Designing a nanobody against an Emcibacter Hpt domain-containing protein

The target, an Hpt domain-containing protein from Emcibacter: MHHNSKKLDTDQLEQMLGGVNKTQVAPIVEELFRDFSERRAILAAAIQDRDYKSCRIQAHSLKSLSQTFGFEALNQLARKLEEACRNNDDRDIEQIAQGVFDLMGASKEALTLYLAEKGR

The starting nanobody, numbered sequentially along its chain: EVQLVESGGGLVQPGGSLRLSCAASGRTSGSFLMGWYRQAPGKGRELVAGITPREGSAGYADSVKGRFTISRDNAKNTLYLQMNSLRPEDTAVYYCAFLVRYYRDGGYVFYAYWGQGTLVTVSS

Folding the sequences together gives this model.
Amino acid sequence: MHHNSKKLDTDQLEQMLGGVNKTQVAPIVEELFRDFSERRAILAAAIQDRDYKSCRIQAHSLKSLSQTFGFEALNQLARKLEEACRNNDDRDIEQIAQGVFDLMGASKEALTLYLAEKGR
Amino acid sequence: EVQLVESGGGLVQPGGSLRLSCAASGRTSGSFLMGWYRQAPGKGRELVAGITPREGSAGYADSVKGRFTISRDNAKNTLYLQMNSLRPEDTAVYYCAFLVRYYRDGGYVFYAYWGQGTLVTVSS
Repeated sequence: MHHNSKKLDTDQLEQMLGGVNKTQVAPIVEELFRDFSERRAILAAAIQDRDYKSCRIQAHSLKSLSQTFGFEALNQLARKLEEACRNNDDRDIEQIAQGVFDLMGASKEALTLYLAEKGR
Repeated sequence: EVQLVESGGGLVQPGGSLRLSCAASGRTSGSFLMGWYRQAPGKGRELVAGITPREGSAGYADSVKGRFTISRDNAKNTLYLQMNSLRPEDTAVYYCAFLVRYYRDGGYVFYAYWGQGTLVTVSS
């Protein structure tokens, strides 16, 4: 089950963003949240249009981004979405995509809380 | 696809200087972070200096402020790290990374590109 996976792997996040001050971290986080917003819209449209090639590409990219910044739960679900898009499994794709949208929101909240806790 | 090749590492005495280079080939437009990371023996990797191209500013870890300078040469597609007043605790493998987001196939795609690393040893 996916709820054993971390919404935020803080060791991985610190490897990517640790060591620099708040001034440098904020712009990076803003780019990340912009990506989430824009990608969510593109992915939703791809699902609605049954454009599973576009959906697969977006899921693959989200998997890579999630791995880089430590969104472990989102990474795992994005991988499953990518696989479902390869198989053209409409029902699975819609169900998994809703989970991805939910986890994008939860992952953003987890990162925001973590950075606030660390004074960033 | 982007390939990153670091160079300029080596053995240097405390107080010495080194200049690291990261030659990038391929599409680097859309980079939102160009950074130098390091990994010392027995420690996790850390970002020591980065440029955020949208804002055009450089940031540094507290441990290297005033000693290291990151810069880029857009014409040569190269990222530099000038390291002065080196200390034994700066000993690490240094990695160049470009975090890139660009539009392709009807959407935005993300890639994290890493070099293979260059060893810097600061020892008496």

All structures and outcomes here are computed predictions that no experiment has checked.

Problem 1. Binder Ser29 in CDR1 has no steady target contact, and Glu55 in CDR2 rests on target Pro27. What does S29D/E55F do?

Solution. Predicted affinity is higher, and this variant becomes the parent sequence. Phe55 lies against target Pro27, Glu30 and Glu31, and binder Arg54 gains contact with target Arg34. Asp29 finds no partner, so the likelier cause is replacing a negative charge with a broad ring beside two target acids.

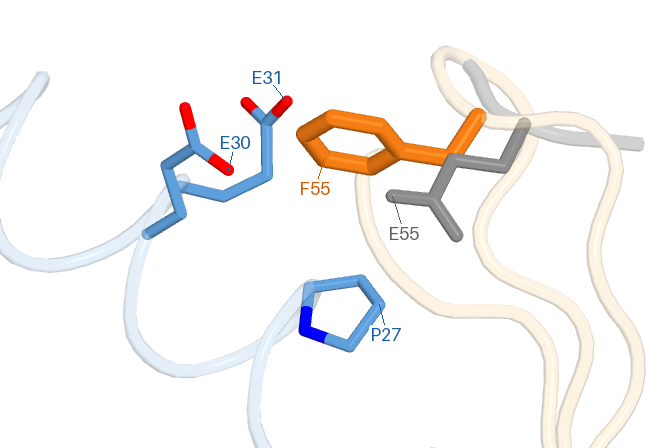
E55F beside target Pro27, Glu30 and Glu31, with the old side chain gray, the new one orange and target residues blue. Throughout, dashed lines are the polar contacts of just the one model drawn; only those that persist from model to model count as bonds in the text.

Problem 2. In CDR2, Thr52 touches target Pro27 and Ile28, while Ser57 grazes that proline. How does T52Y/S57V fare?

Solution. It is a far poorer predicted binder. No reliable bound arrangement emerges, so contacts cannot show which substitution is responsible.

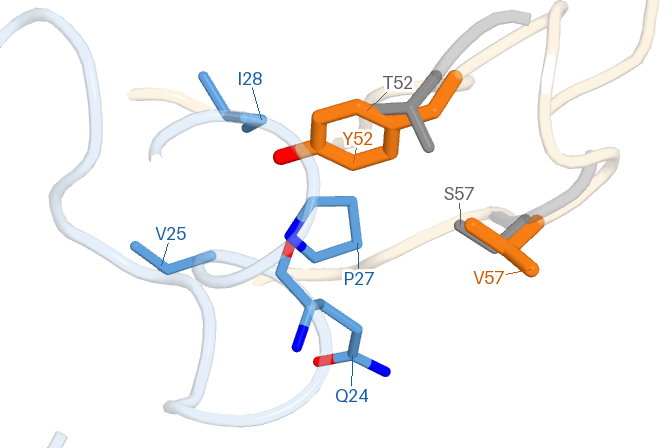
T52Y/S57V overlaid on the parent pose, near target Gln24, Pro27 and Ile28.

Problem 3. Binder Thr52 meets target Pro27 and Ile28. Tyr108 in CDR3 touches target Ile42 and makes backbone hydrogen bonds to Arg39 and Gln58. What follows from T52Y/Y108R?

Solution. Predicted affinity is much lower. The binder shifts, placing Tyr52 against target Val20 and Ile28, and Arg108 near target Arg34. Binder Arg54 also stops packing against target Glu31. That loss and repulsion between the arginines may both contribute.

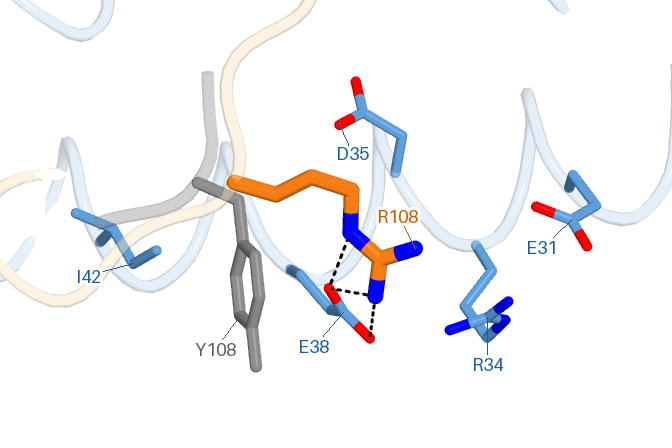
Y108R with target Arg34, Asp35, Glu38 and Ile42.

Problem 4. In CDR3, Arg101 forms salt bridges with target Asp35 and Glu38, close to Arg34. Binder Gly107 skims target Ile42 and Gln58, both also contacted by binder Tyr108. What is the effect of R101F/G107L/Y108R?

Solution. Predicted affinity is about the same, and the parent sequence stays. Phe101 contacts target Asp35 and Leu65, and Leu107 reaches target Ser54 and Ile57. Arg108 keeps the backbone hydrogen bonds and takes over both salt bridges, though near target Arg34 and Arg39. Relocating the positive charge plausibly offsets its removal.

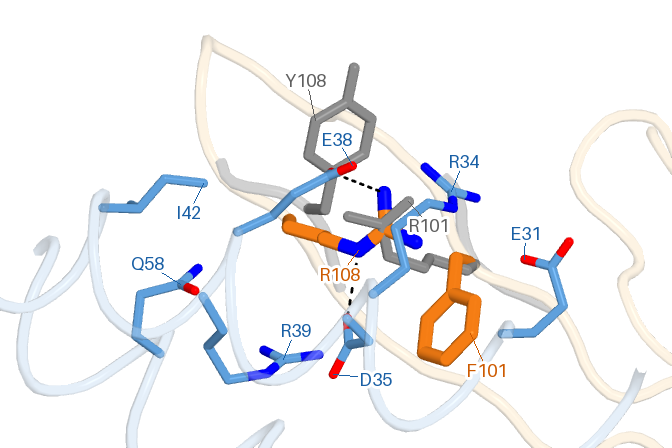
R101F/Y108R among target Arg34, Asp35, Glu38 and Arg39.

Problem 5. Leu99 in CDR3 sits against target Met16 and Phe69. Binder Gly107 skims target Ile42 and Gln58, and binder Phe110 nestles among target Ser64, Leu65, Thr68 and Phe69. How does L99T/G107R/F110L compare?

Solution. These substitutions are expected to reduce affinity greatly. The binder cannot be placed with confidence, perhaps because two smaller side chains cover the hydrophobic surface around target Phe69 poorly.

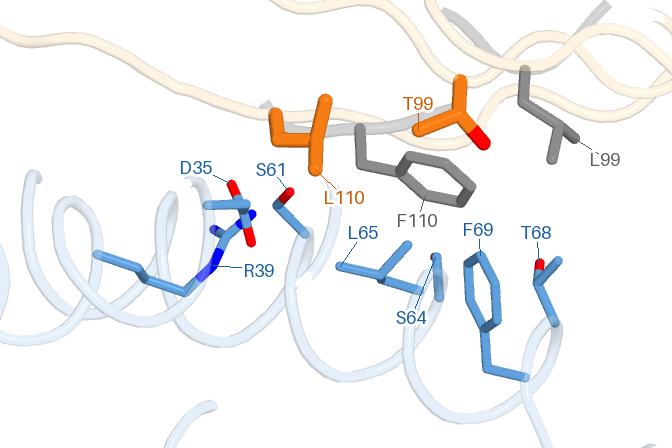
L99T/F110L with target Ser64, Leu65, Thr68 and Phe69.

Problem 6. Phe32 in CDR1 touches target Glu31 and Phe69. Binder Thr52 meets target Pro27 and Ile28, and binder Leu99 meets target Met16 and Phe69. What does F32I/T52E/L99Y do?

Solution. Predicted affinity is far lower, with no dependable pose. A charge beside nonpolar target Ile28, or a changed fit around Phe69, could explain it.

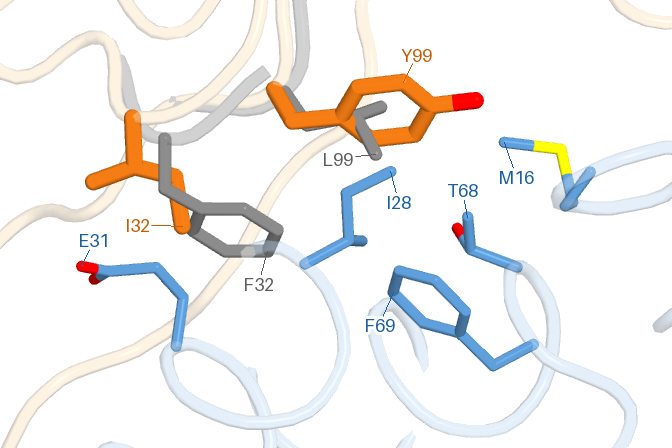
F32I/L99Y overlaid on the parent pose, with target Met16, Glu31 and Phe69.

Problem 7. Leu33 in CDR1 leans on target Ile28, and binder Ser57 grazes target Pro27. What happens with L33F/S57V?

Solution. The result is a much poorer predicted binder. Phe33 still touches target Ile28, Val57 has no steady partner, and binder Phe32 loses target Phe69. The larger ring may disturb its neighbour, although Val57, also present in round 2, could be at fault.

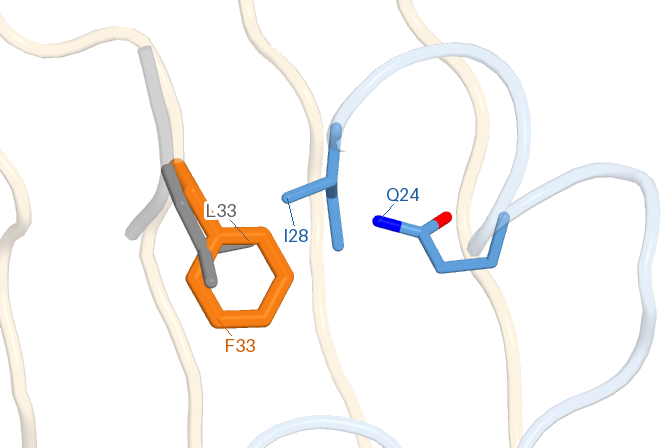
L33F beside target Gln24 and Ile28.

Problem 8. Binder Phe32 contacts target Glu31 and Phe69. In CDR2, Phe55 covers target Pro27, Glu30 and Glu31, while Gly59 brushes target Val20 and Gln24. How does F32L/F55Y/G59S fare?

Solution. Predicted affinity is lower. In a shifted pose, Ser59 hydrogen-bonds to target Gln24, but Leu32 touches only target Ile28 and Tyr55 only target Pro27. Binder Arg54 loses its packing against target Glu31 and Arg34. The lost coverage of this helix probably outweighs the gains.

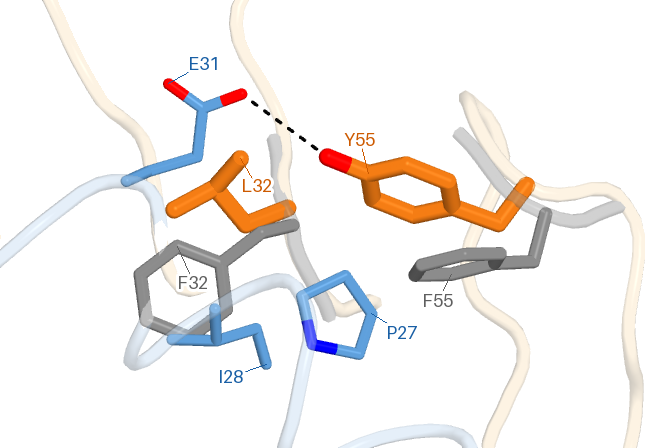
F32L/F55Y near target Pro27, Ile28 and Glu31, with the parent overlaid on the variant's pose.

Problem 9. Binder Thr52 touches target Pro27 and Ile28, and binder Arg101 pairs with target Asp35 and Glu38. What comes of T52Y/R101F?

Solution. The pair is expected to reduce affinity sharply. Tyr52 contacts target Val20, Gln24 and Ile28, and Phe101 contacts target Glu31, Asp35 and Leu65. Binder Arg54 again loses its packing. Unlike in round 4, no new arginine replaces the salt bridges, which may account for the difference.

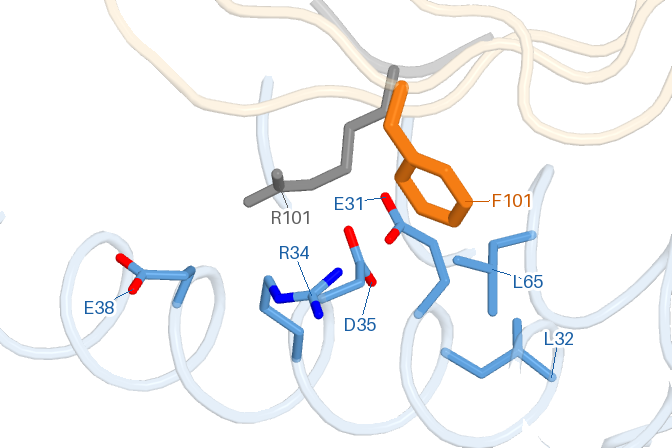
R101F with target Glu31, Asp35, Glu38 and Leu65.

Problem 10. Arg54 in CDR2 forms a salt bridge with target Glu31 and lies against Arg34. Binder Ala58 lightly touches target Gln24, as binder Gly107 does target Ile42 and Gln58. What does R54D/A58Y/G107N do?

Solution. Predicted affinity is much lower, and the binding geometry is uncertain. Asp54 would turn attraction to target Glu31 into repulsion, a plausible cause that this round does not isolate.

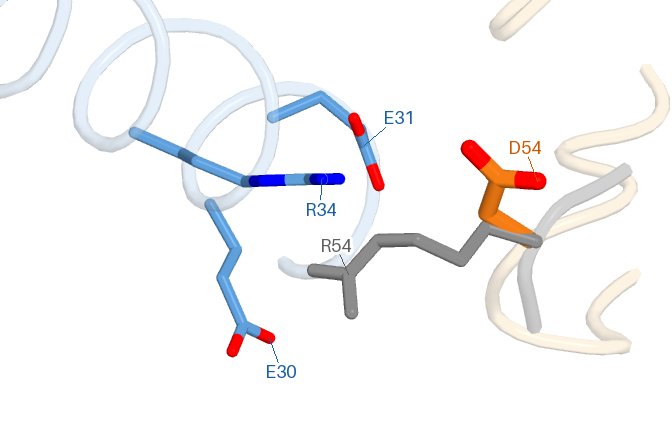
R54D overlaid on the parent pose, beside target Glu30, Glu31 and Arg34.

Problem 11. In CDR3, Arg101 pairs with target Asp35 and Glu38, Gly107 skims target Ile42 and Gln58, and Val109 rests on target Ser61. How does R101Y/G107Y/V109A compare?

Solution. It is a far poorer predicted binder, without a convincing pose. Removing the salt bridges with no replacement is again a likely contributor.

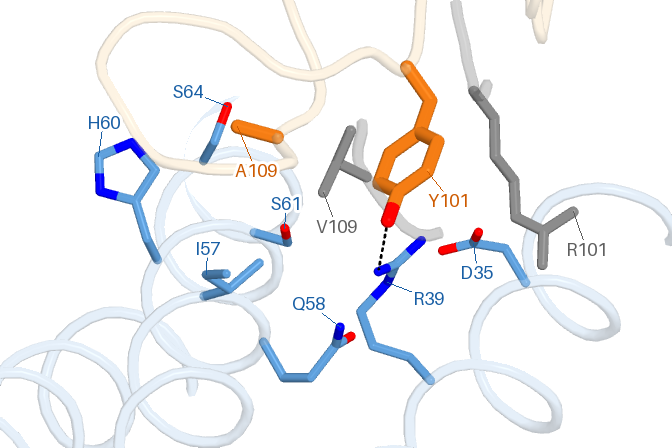
R101Y/V109A with target Asp35, Arg39, Gln58 and Ser61.

Problem 12. Binder Leu99 and Phe110 share the target patch that includes Met16, Leu65 and Phe69, while Asp105 in CDR3 just reaches target Ile57. What follows from L99A/D105A/F110L?

Solution. Predicted affinity is far lower, and no trustworthy complex emerges. As in round 5, smaller side chains probably leave that patch underfilled.

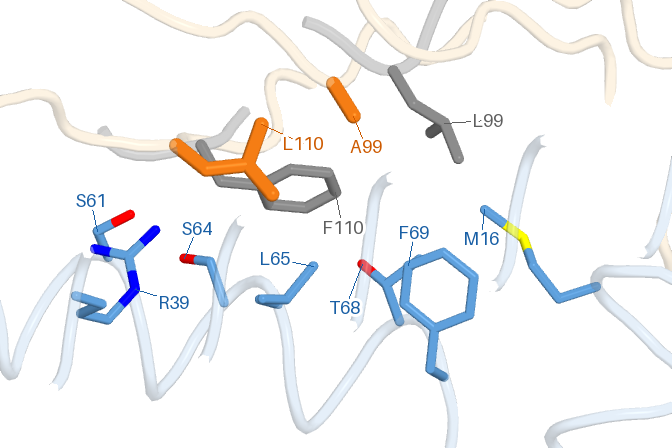
L99A/F110L with target Met16, Leu65, Thr68 and Phe69.

Problem 13. In CDR3, Leu99 touches target Met16 and Phe69, Tyr108 contacts target Arg39, Ile42 and Gln58, and Ala112 grazes target Thr68. What is the effect of L99G/Y108R/A112D?

Solution. The combination is expected to reduce affinity greatly, and the binder's placement is unresolved. Since Arg108 is tolerated in round 4, losing the leucine side chain or adding Asp112 may matter more. However, Arg108 here accompanies binder Arg101, as in round 3, and may crowd the site with positive charge.

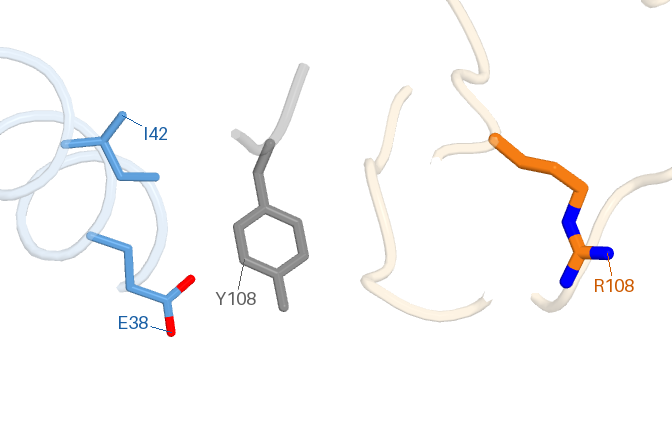
Y108R overlaid on the parent pose, near target Glu38 and Ile42.

Problem 14. Binder Thr52 meets target Pro27 and Ile28. In CDR3, Arg104 has no steady partner and Val109 rests on target Ser61. How does T52Y/R104E/V109I fare?

Solution. It is a better predicted binder and becomes the parent sequence. Tyr52 keeps target Pro27 and Ile28, Glu104 has no lasting contact, and Ile109 only brushes target Ile57, Gln58 and Ser61. In the framework, Arg45 gains a hydrogen bond to the backbone of target Gln15, and Glu46 meets target Gly18, while binder Leu33 and Ala61 lose contacts. The new framework contacts may help, but no single substitution clearly explains the gain. Tyr52 evidently can fit, depending on its companions.

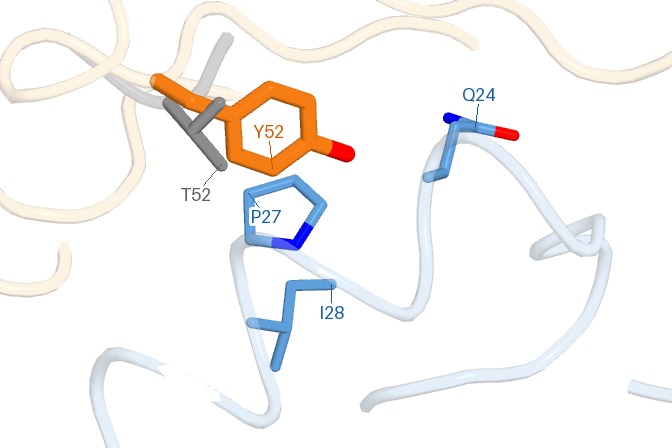
T52Y beside target Gln24, Pro27 and Ile28.

Problem 15. Binder Tyr52 covers target Pro27 and Ile28, and binder Leu99 touches target Met16 and Phe69. What does Y52G/L99V do?

Solution. Predicted affinity is much lower, with no reliable bound structure. Both substitutions shorten side chains facing nonpolar surfaces, so lost packing is the likely reason.

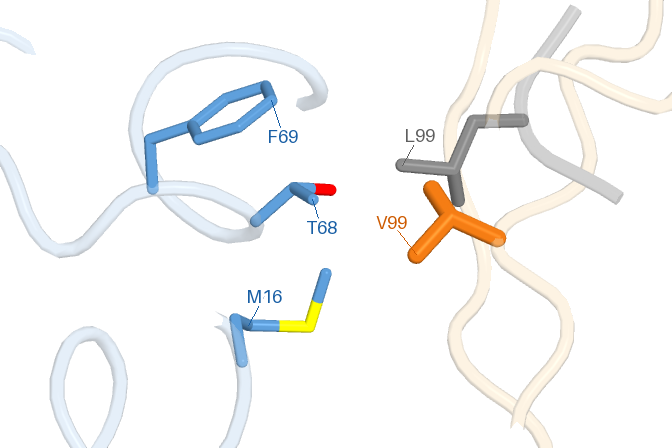
L99V with target Met16, Thr68 and Phe69.

The best design comes from round 14, carries S29D/T52Y/E55F/R104E/V109I, and is a far better predicted binder than the start: EVQLVESGGGLVQPGGSLRLSCAASGRTDGSFLMGWYRQAPGKGRELVAGIYPRFGSAGYADSVKGRFTISRDNAKNTLYLQMNSLRPEDTAVYYCAFLVRYYEDGGYIFYAYWGQGTLVTVSS

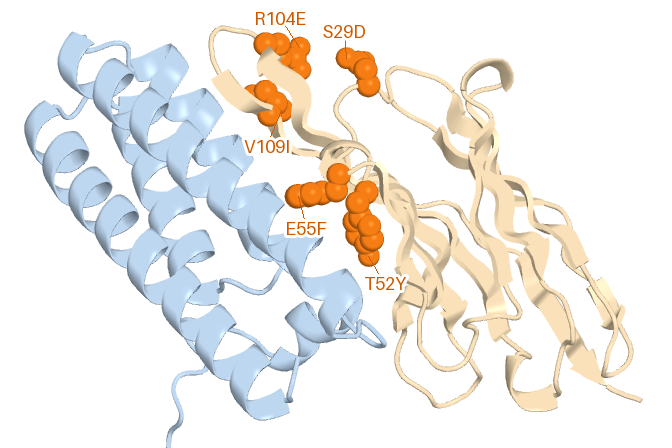
The final complex, with the target pale blue, the binder pale orange and side chains that differ from the start as orange spheres.

Against this target, the predictions favor hydrophobic coverage around target Met16, Leu65 and Phe69, supplied by binder Phe32, Leu99 and Phe110. Every variant altering those binder residues fares worse, though none tests one alone. Along the target helix from Pro27 to Glu31, they favor binder Phe55, tyrosine or threonine at 52, and Arg54 paired with target Glu31. Target Asp35 and Glu38 appear to need an arginine, from binder position 101 or, in one combination, 108. Backbone hydrogen bonds from binder positions 108 and 110, and framework contacts along target Gln15 to Asn21, complete the modelled interface.

The predictions argue against shrinking binder Leu99 or Phe110, placing acids at binder positions 52, 54 or 55, and removing the salt bridges to target Asp35 and Glu38 without replacing them.